# Antibody Fv variants against the CUB domain of human seizure protein 6 homolog

Target CUB domain: CSGEITDSAGVVLSPNWPEPYGRGQDCIWGVHVEEDKRIMLDIRVLRIGPGDVLTFYDGDDLTARVLGQYSGPRSHFKLFTSMADVTIQFQSDPGTSVLGYQQGFVIHFFEV

Starting Fv, numbered sequentially along each chain: VH: QVQLVQSGAEVKKPGASVKVSCKASGYNAPFKVYEWVRQAPRQGLEWMGEIDFNFVAIRLNQKFKDRVTMTRDTSTSTVYMELSSLRSEDTAVYYCARNGHSITMAYWGQGTLVTVSS VL: DIVMTQTPLSLSVTPGQPASISCRSSQSLEATDGVNRLYWYLHKPGQPPQLLIYEASKRFSGVPDRFSGSGSGTDFTLKISRVEAEDVGVYYCMQDAQDPDTFGGGTKVEIK

A model of the two together, with the target as the first chain:
């Protein structure tokens, strides 16, 4: 559930999409576009548990500044990077989630 | 050019359901996201929801979430919007629209008039 | 929900004269990179709506250059430098910055 993506457009899905994701996930994706370009992230669906975390870092690794960090379900939204790279981390709580709603997320990305 | 062709006009009784189809043809964008919008007589435009064709990711306006179902058929390149428990207030022209690359509702179908007579 | 307020409600214009339509949002439409998630559509009688402007100021393909959009944050303007008979219809602003997508109430443009 991790990898490096060097495309001008694409999608990042939670593990097992459209089926629920598992507990104890720690997934890391790097998205890289042309150096003089930026990335628009279009989070179409975000349906994760309150103990699970989706984090966007404005750069090519986990030391970059946090662009956004989200837990629980959230309506559609967009993020824009200031860099030609974004690092996306999804961490699902290894413990028990009281709510069984764990469908996951669908993120479109575009070079802009 | 993307072409969106919708199913024909419908007349329904209160309490019934209607299912409107929207078939895409022609040039395609990399992402296949379809929006549904309606316009009641002498009213403005109202967003109902969307479906991501490839991944079946659905977003709905909460106003409609209990009455609207959105589906798709990959074999015919068709999306569907079904509105249940119809009321006279649901009389409207229903549009499908398809997003372009990073551009919401770039291309529109011709509209489908649904008349709910009480 | 983000409320989109358009003014004026209607506008009568002599052919060849300019027109200006205002749209105000109840919340900022500006993303983290400064991109405003604001669109303008024209709904002509007997036709489906058509896209004119996206990202507040970018003209969609095939839209004449007499249409221009401007503004940021919560205040946006659509201008028509020389109104023609074919420009008659109802103009709507729309935002996709936050769920649900919402439209302004519309501005009817007529020829005197």
């Amino acid at each position: 559930c991790s990898g490096e993506i060097t495309d001008s457009a694409g999608v990042v899905l939670s593990p097992n999409w459209p089926e629920p994701y598992g507990r104890g996930q720690d997934c890391i994706w790097g998205v890289h576009v042309e150096e003089d370009k930026r990335i628009m992230l279009d989070i179409r669906v975000l349906r994760i548990g309150p103990g699970d975390v989706l984090t966007f870092y404005d750069g090519d690794d986990l030391t970059a500044r946090v662009l956004g960090q989200y837990s629980g379900p959230r309506s559609h939204f967009k993020l824009f990077t200031s860099m030609a790279d974004v690092t996306i981390q999804f961490q699902s709580d290894p413990g028990t989630s009281v709510l069984g709603y764990q469908q996951g997320f669908v993120i479109h990305f575009f070079e802009v | 050019q993307v072409q969106l062709v919708q199913s024909g006009a419908e007349v329904k009784k209160p309490g019934a359901s209607v299912k409107v189809s929207c078939k895409a043809s022609g040039y395609n964008a990399p992402f296949k996201v379809y929006e549904w919008v309606r316009q009641a007589p002498r009213q403005g435009l109202e967003w109902m929801g969307e479906i991501d064709f490839n991944f079946v990711a659905i977003r709905l306006n909460q106003k409609f979430k209990d009455r609207v179902t959105m589906t798709r058929d990959t074999s015919t390149s068709t999306v569907y919007m079904e509105l249940s428990s119809l009321r006279s207030e649901d009389t409207a022209v229903y549009y499908c629209a398809r997003n372009g690359h990073s551009i919401t509702m770039a291309y529109w179908g011709q509209g489908t008039l649904v008349t709910v007579s009480s | 929900d983000i409320v989109m307020t358009q003014t004026p409600l209607s506008l009568s214009v002599t052919p060849g004269q300019p027109a200006s339509i205002s749209c105000r949002s109840s919340q900022s439409l500006e993303a983290t990179d400064g991109v405003n998630r604001l669109y303008w559509y024209l709904h002509k009688p007997g036709q489906p709506p058509q896209l004119l402007i996206y990202e507040a100021s970018k003209r969609f393909s095939g839209v004449p250059d007499r249409f221009s959009g401007s503004g940021s944050g919560t205040d946006f303007t659509l201008k028509i430098s020389r109104v023609e008979a074919e420009d008659v219809g109802v103009y709507y602003c729309m935002q996709d910055a936050q769920d649900p997508d919402t439209f302004g109430g519309g501005t009817k443009v007529e020829i005197k």

All structures, and every gain, loss or unchanged result described here, were computed rather than measured.

## Heavy His101 to Gly

Mutating heavy His101 to Gly in CDR-H3 was predicted to impair binding, so the starting design remained the reference. The histidine had rested against target Phe110. The mutant could not be placed reliably on the target, leaving the loss of this ring contact only a possible cause.

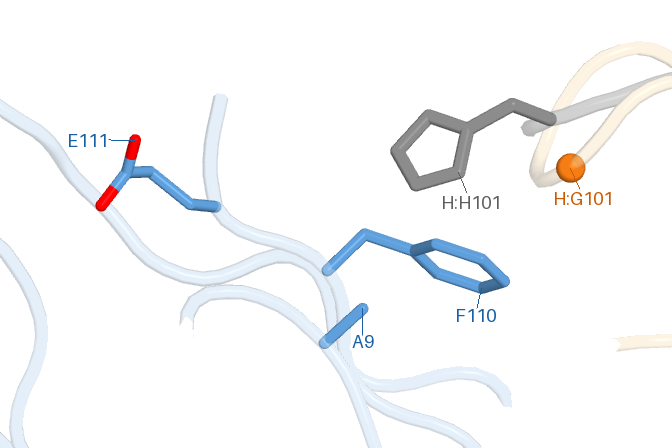
Heavy His101 to Gly near target Phe110 and Glu111, with the old side chain gray, the new residue orange and the target blue. In every panel, a dashed line is a polar contact in that particular model; the description keeps to bonds found in a majority of the models.

## Light Asp33 to Asn

With light Asp33 to Asn in CDR-L1, predicted affinity fell, and the mutation was dropped. The aspartate had lain against target Phe80. No dependable binding geometry emerged for the neutral amide, so its contacts could not explain the decline.

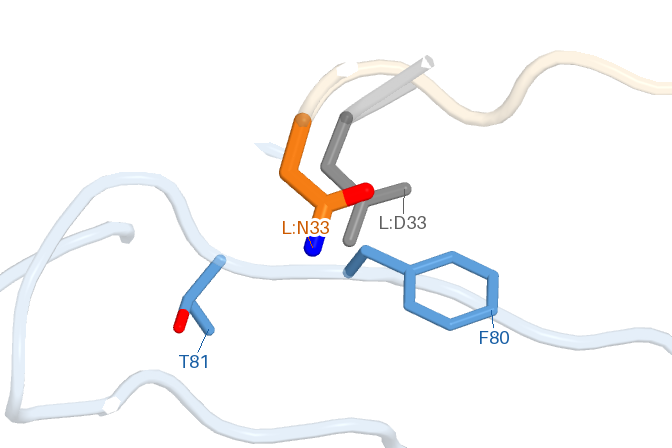
Light Asp33 to Asn beside target Phe80 and Thr81.

## Light Arg37 to Leu

Light Arg37 to Leu, in CDR-L1, made predicted binding far stronger, and this mutant became the reference. Arginine had held a positive charge against target Lys78. Leucine kept the contact with that lysine and added one with target Phe80, probably trading repulsion for hydrophobic packing. Heavy Val33 and Ser102 also gained contacts with target Arg44 and Phe110, respectively, and heavy Thr104 formed a hydrogen bond to target Lys78.

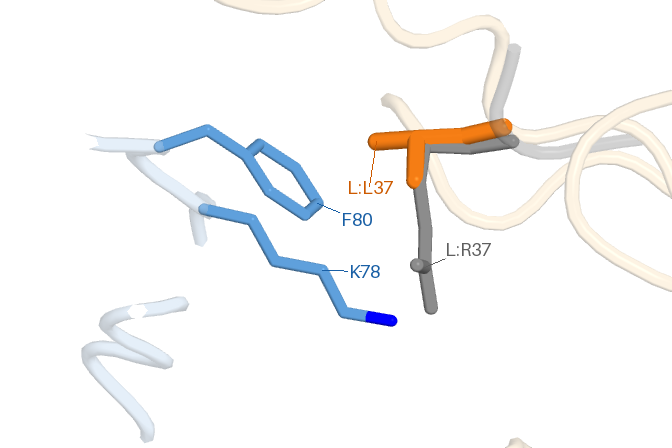
Light Arg37 to Leu beside target Lys78 and Phe80.

## Heavy Phe31 to Ile

Predicted affinity rose with heavy Phe31 to Ile in CDR-H1, which was carried forward. Both side chains met target Gly10, His108 and Phe110, but isoleucine reached Val11 instead of Ala9. Heavy Asp52 settled against target His108, while heavy Glu35 lost its salt bridge to target Arg44. A smaller side chain may have fitted these strands more comfortably.

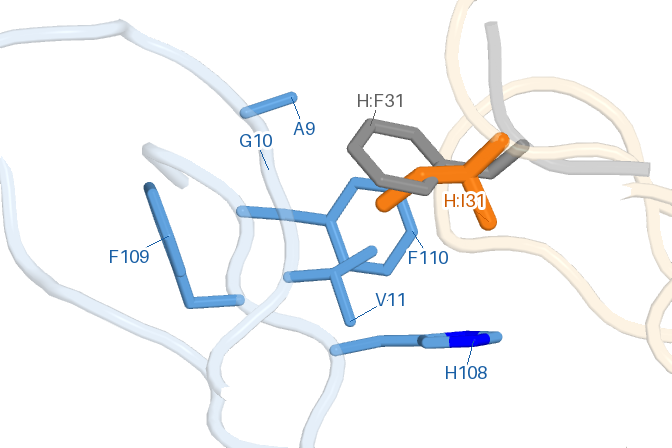
Heavy Phe31 to Ile among target Ala9, Gly10, Val11, His108 and Phe110.

## Heavy Phe55 to Tyr and light Tyr39 to Leu

Combining heavy Phe55 to Tyr with light Tyr39 to Leu left predicted binding about the same, and neither was kept. In CDR-H2, tyrosine preserved the contacts with target Val11 and Leu13 and the backbone hydrogen bond to Trp17. In CDR-L1, leucine could not maintain the hydrogen bond to target Lys78, but the salt bridge between heavy Glu35 and target Arg44 returned, perhaps compensating.

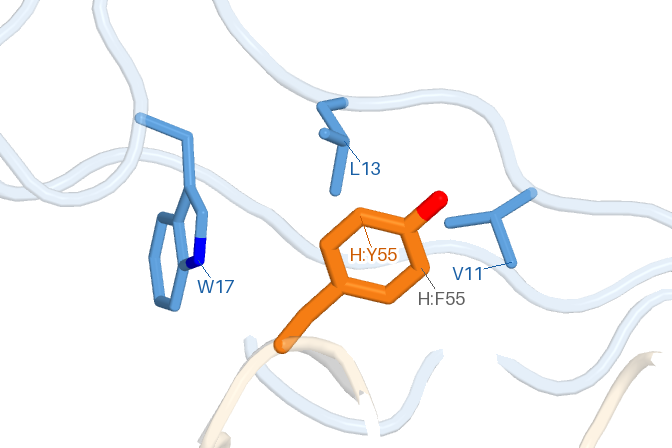
Heavy Phe55 to Tyr beside target Val11, Leu13 and Trp17.

## Heavy Ile31 to Thr

Heavy Ile31 to Thr had little effect on predicted affinity, so isoleucine stayed. Threonine retained target His108 and Phe110 but gave up Gly10 and Val11. Heavy Pro30 gained a contact with target Ala9, and heavy Asp52 no longer packed against target His108. Reaching the two target rings may have been sufficient here.

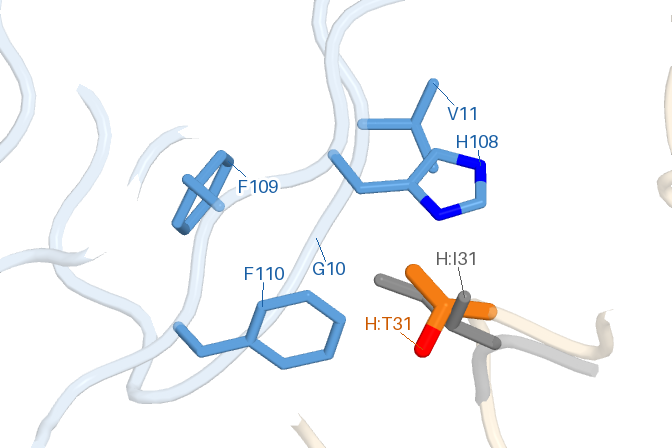
Heavy Ile31 to Thr among target Gly10, Val11, His108 and Phe110.

## Light Thr32 to Phe and light Val35 to Gly

The mutant carrying light Thr32 to Phe and Val35 to Gly was less likely to bind, by the model, and was set aside. Phenylalanine kept target Leu67 and added Leu79, but lacked the hydroxyl that had bonded to the Phe80 backbone. Glycine surrendered most of valine's contact with target Phe80.

Light Asp33 now paired with target Arg65 but lay near the like-charged Asp58, light Glu55 met target Phe80, and light Tyr39 lost its bond to target Lys78. Either CDR-L1 mutation, or both, could have caused the decline.

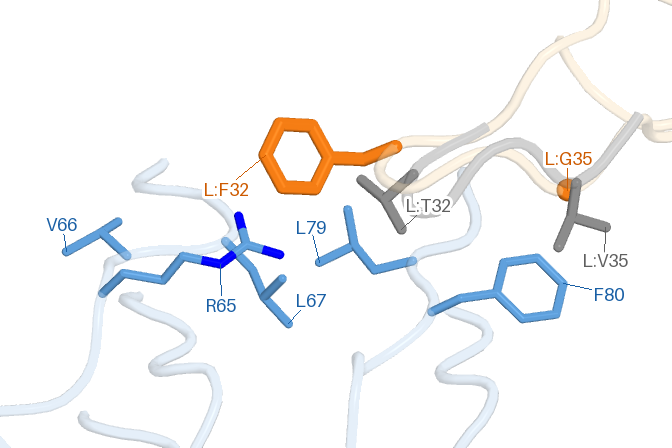
Light Thr32 to Phe and Val35 to Gly near target Arg65, Leu67, Leu79 and Phe80.

## Heavy His101 to Gly

On the current reference, heavy His101 to Gly was predicted to be roughly neutral and was not adopted. Glycine only grazed target Phe110, and the bond from light Tyr39 to target Lys78 disappeared. Contacts acquired since the start, including heavy Ser102 on target Phe110, may have made the histidine dispensable.

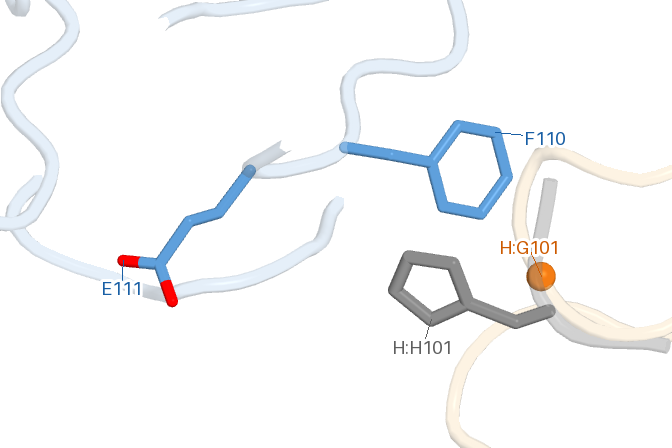
Heavy His101 to Gly beside target Phe110 and Glu111.

## Heavy Phe55 to Ile

Predicted affinity held steady with heavy Phe55 to Ile, and the reference stood. Isoleucine exchanged target Val11, Leu13 and Trp17 for Val106. Heavy Glu35 regained its salt bridge, while heavy Val33, Asp52 and Ala57 lost packing contacts. An aromatic ring appeared unnecessary at this position.

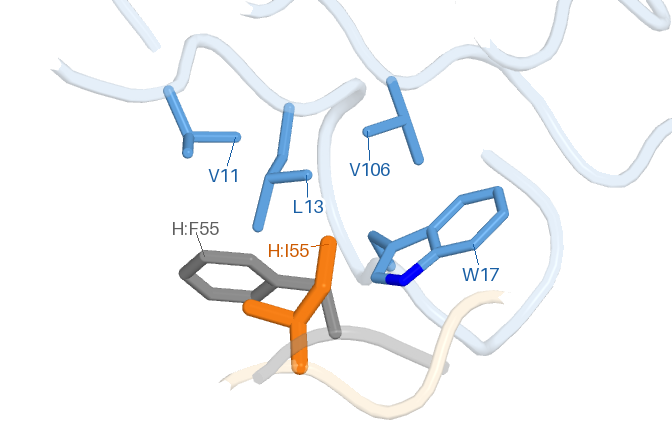
Heavy Phe55 to Ile near target Val11, Leu13, Trp17 and Val106.

## Heavy Ile31 to Leu

Heavy Ile31 to Leu left predicted binding essentially unchanged and was not retained. Leucine touched target Gly10, His108 and Phe110 but missed Val11, and heavy Asp52 lost its packing on target His108. As with threonine, the target Val11 contact seemed to matter little.

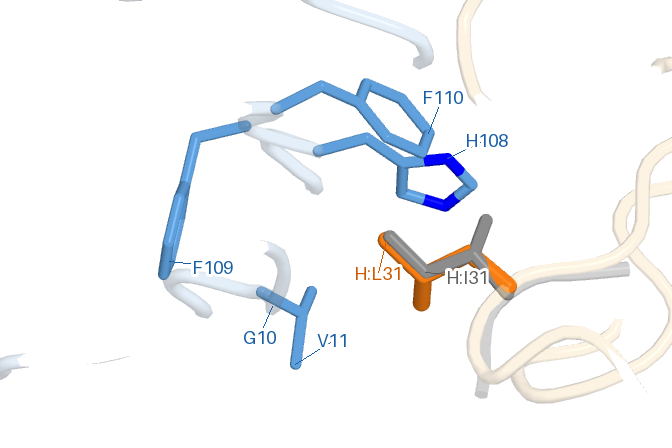
Heavy Ile31 to Leu among target Gly10, Val11, His108 and Phe110.

## Light Asp33 to Asn

Light Asp33 to Asn was now predicted to boost binding, and it entered the reference. Aspartate had only brushed target Phe80, Thr81 and Ser82. Asparagine hydrogen-bonded to target Arg65 and the Phe80 backbone and rested against Ser82. Elsewhere, heavy Phe55 lost its bond to target Trp17, and heavy Ala57 its contact with target Val106.

Removing a negative charge near target Asp58 may have helped. The opposite result in the starting design suggested that the benefit depended on the intervening mutations.

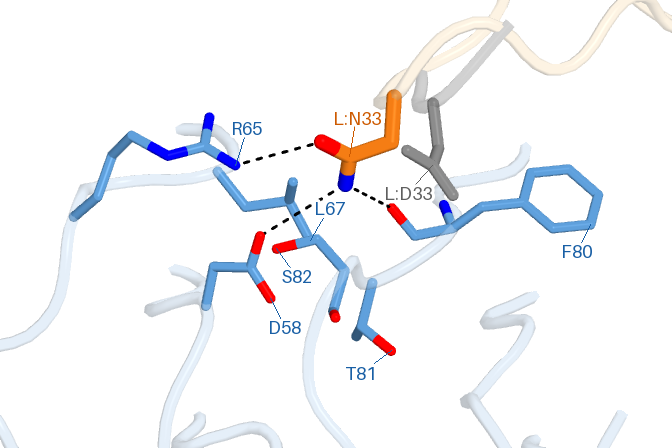
Light Asp33 to Asn among target Asp58, Arg65, Phe80 and Ser82.

## Heavy Phe55 to Leu and heavy Ala57 to Val

Together, heavy Phe55 to Leu and Ala57 to Val were predicted to improve binding, and both were kept. Leucine only skimmed target Val11, Leu13 and Val106, whereas phenylalanine had sat against the first two. Valine packed against target Val45, which alanine had scarcely reached. Hydrophobic bulk may have been better distributed along CDR-H2, although neither mutation was tested alone.

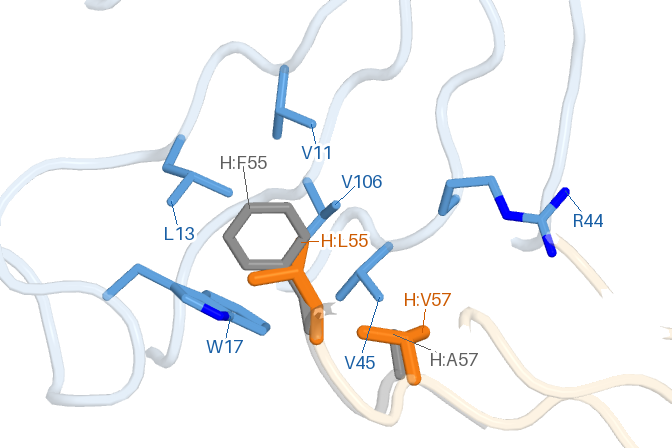
Heavy Phe55 to Leu and Ala57 to Val near target Val11, Leu13, Val45 and Val106.

## Light Asn33 to Lys

Light Asn33 to Lys made no appreciable difference to predicted affinity, so asparagine remained. In the reference it bonded to target Asp58, Arg65 and the Phe80 backbone and touched Thr81 and Ser82. Lysine made no persistent contact, while light Thr32 shifted its packing from target Leu67 to Phe80. Asparagine's hydrogen bonds thus appeared dispensable.

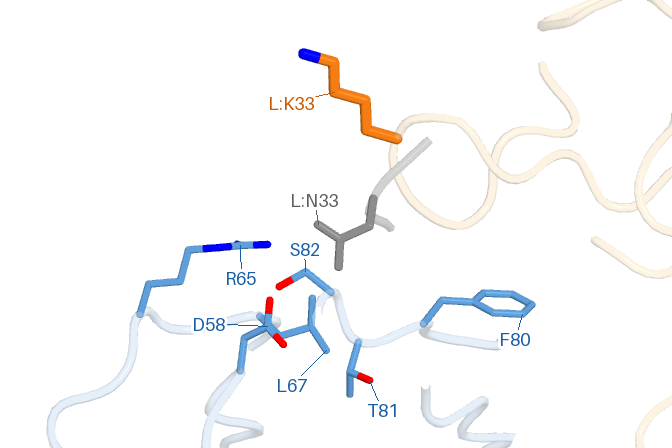
Light Asn33 to Lys near target Asp58, Arg65, Leu67 and Phe80.

## Light Asn33 to Gly

With light Asn33 to Gly, predicted binding was comparable, and the reference was unchanged. A hydrogen bond from the glycine backbone to target Arg38 replaced asparagine's contacts. Light Thr32 reached target Leu79 and now bonded to Phe80 backbone to backbone. Heavy Ser102 met target Met40, and heavy Thr104 lost its bond to target Lys78. Tolerance of both glycine and lysine suggested that the absence of aspartate mattered most.

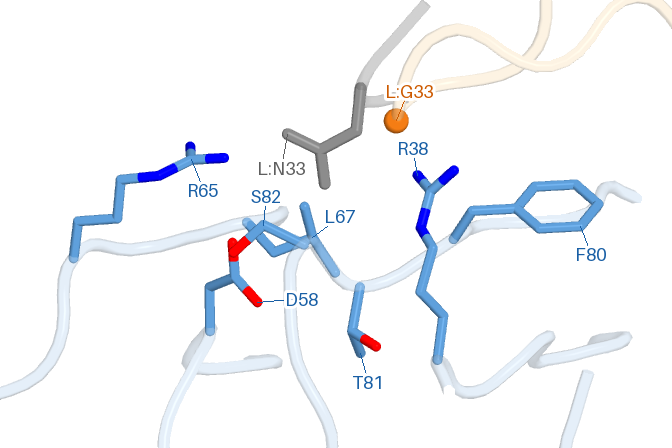
Light Asn33 to Gly near target Arg38, Asp58, Arg65 and Phe80.

## The resulting design and the target's preferences

The best design combined heavy Ile31, Leu55 and Val57 with light Asn33 and Leu37, and its predicted binding was far stronger than that of the start.

Its sequence: VH: QVQLVQSGAEVKKPGASVKVSCKASGYNAPIKVYEWVRQAPRQGLEWMGEIDFNLVVIRLNQKFKDRVTMTRDTSTSTVYMELSSLRSEDTAVYYCARNGHSITMAYWGQGTLVTVSS VL: DIVMTQTPLSLSVTPGQPASISCRSSQSLEATNGVNLLYWYLHKPGQPPQLLIYEASKRFSGVPDRFSGSGSGTDFTLKISRVEAEDVGVYYCMQDAQDPDTFGGGTKVEIK

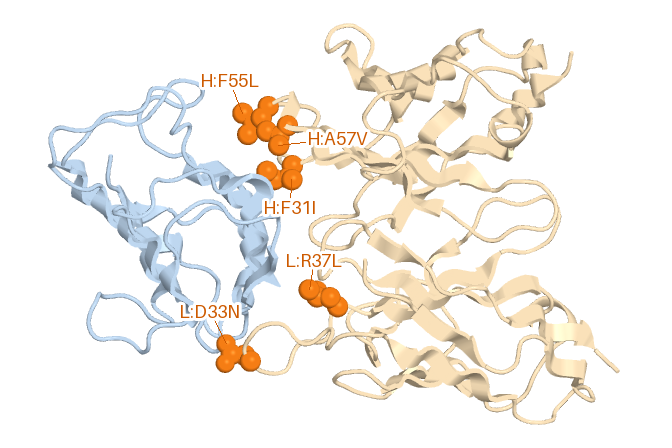
The final complex, with the target pale blue, the binder pale orange and side chains differing from the start as orange spheres.

In the confidently modelled interface, light Ala31, Thr32, Val35 and Leu37 gathered around target Phe80, while light Asp96 and heavy Thr104 engaged target Lys78. Heavy Ile31, Asp52, His101 and Ser102 covered target His108 and Phe110, and heavy Val33, Glu50 and Val57 met target Arg44 and Val45.

Above all, the predictions favored a hydrophobic side chain over a positive one at light position 37. They also favored a nonaromatic residue of modest size at heavy 31, leucine paired with valine at heavy 55 and 57, and, once light Leu37 and heavy Ile31 were present, a nonacidic residue at light 33. They disfavored replacing light Thr32 and Val35 together with phenylalanine and glycine, which sacrificed both a hydrogen bond and hydrophobic packing at target Phe80.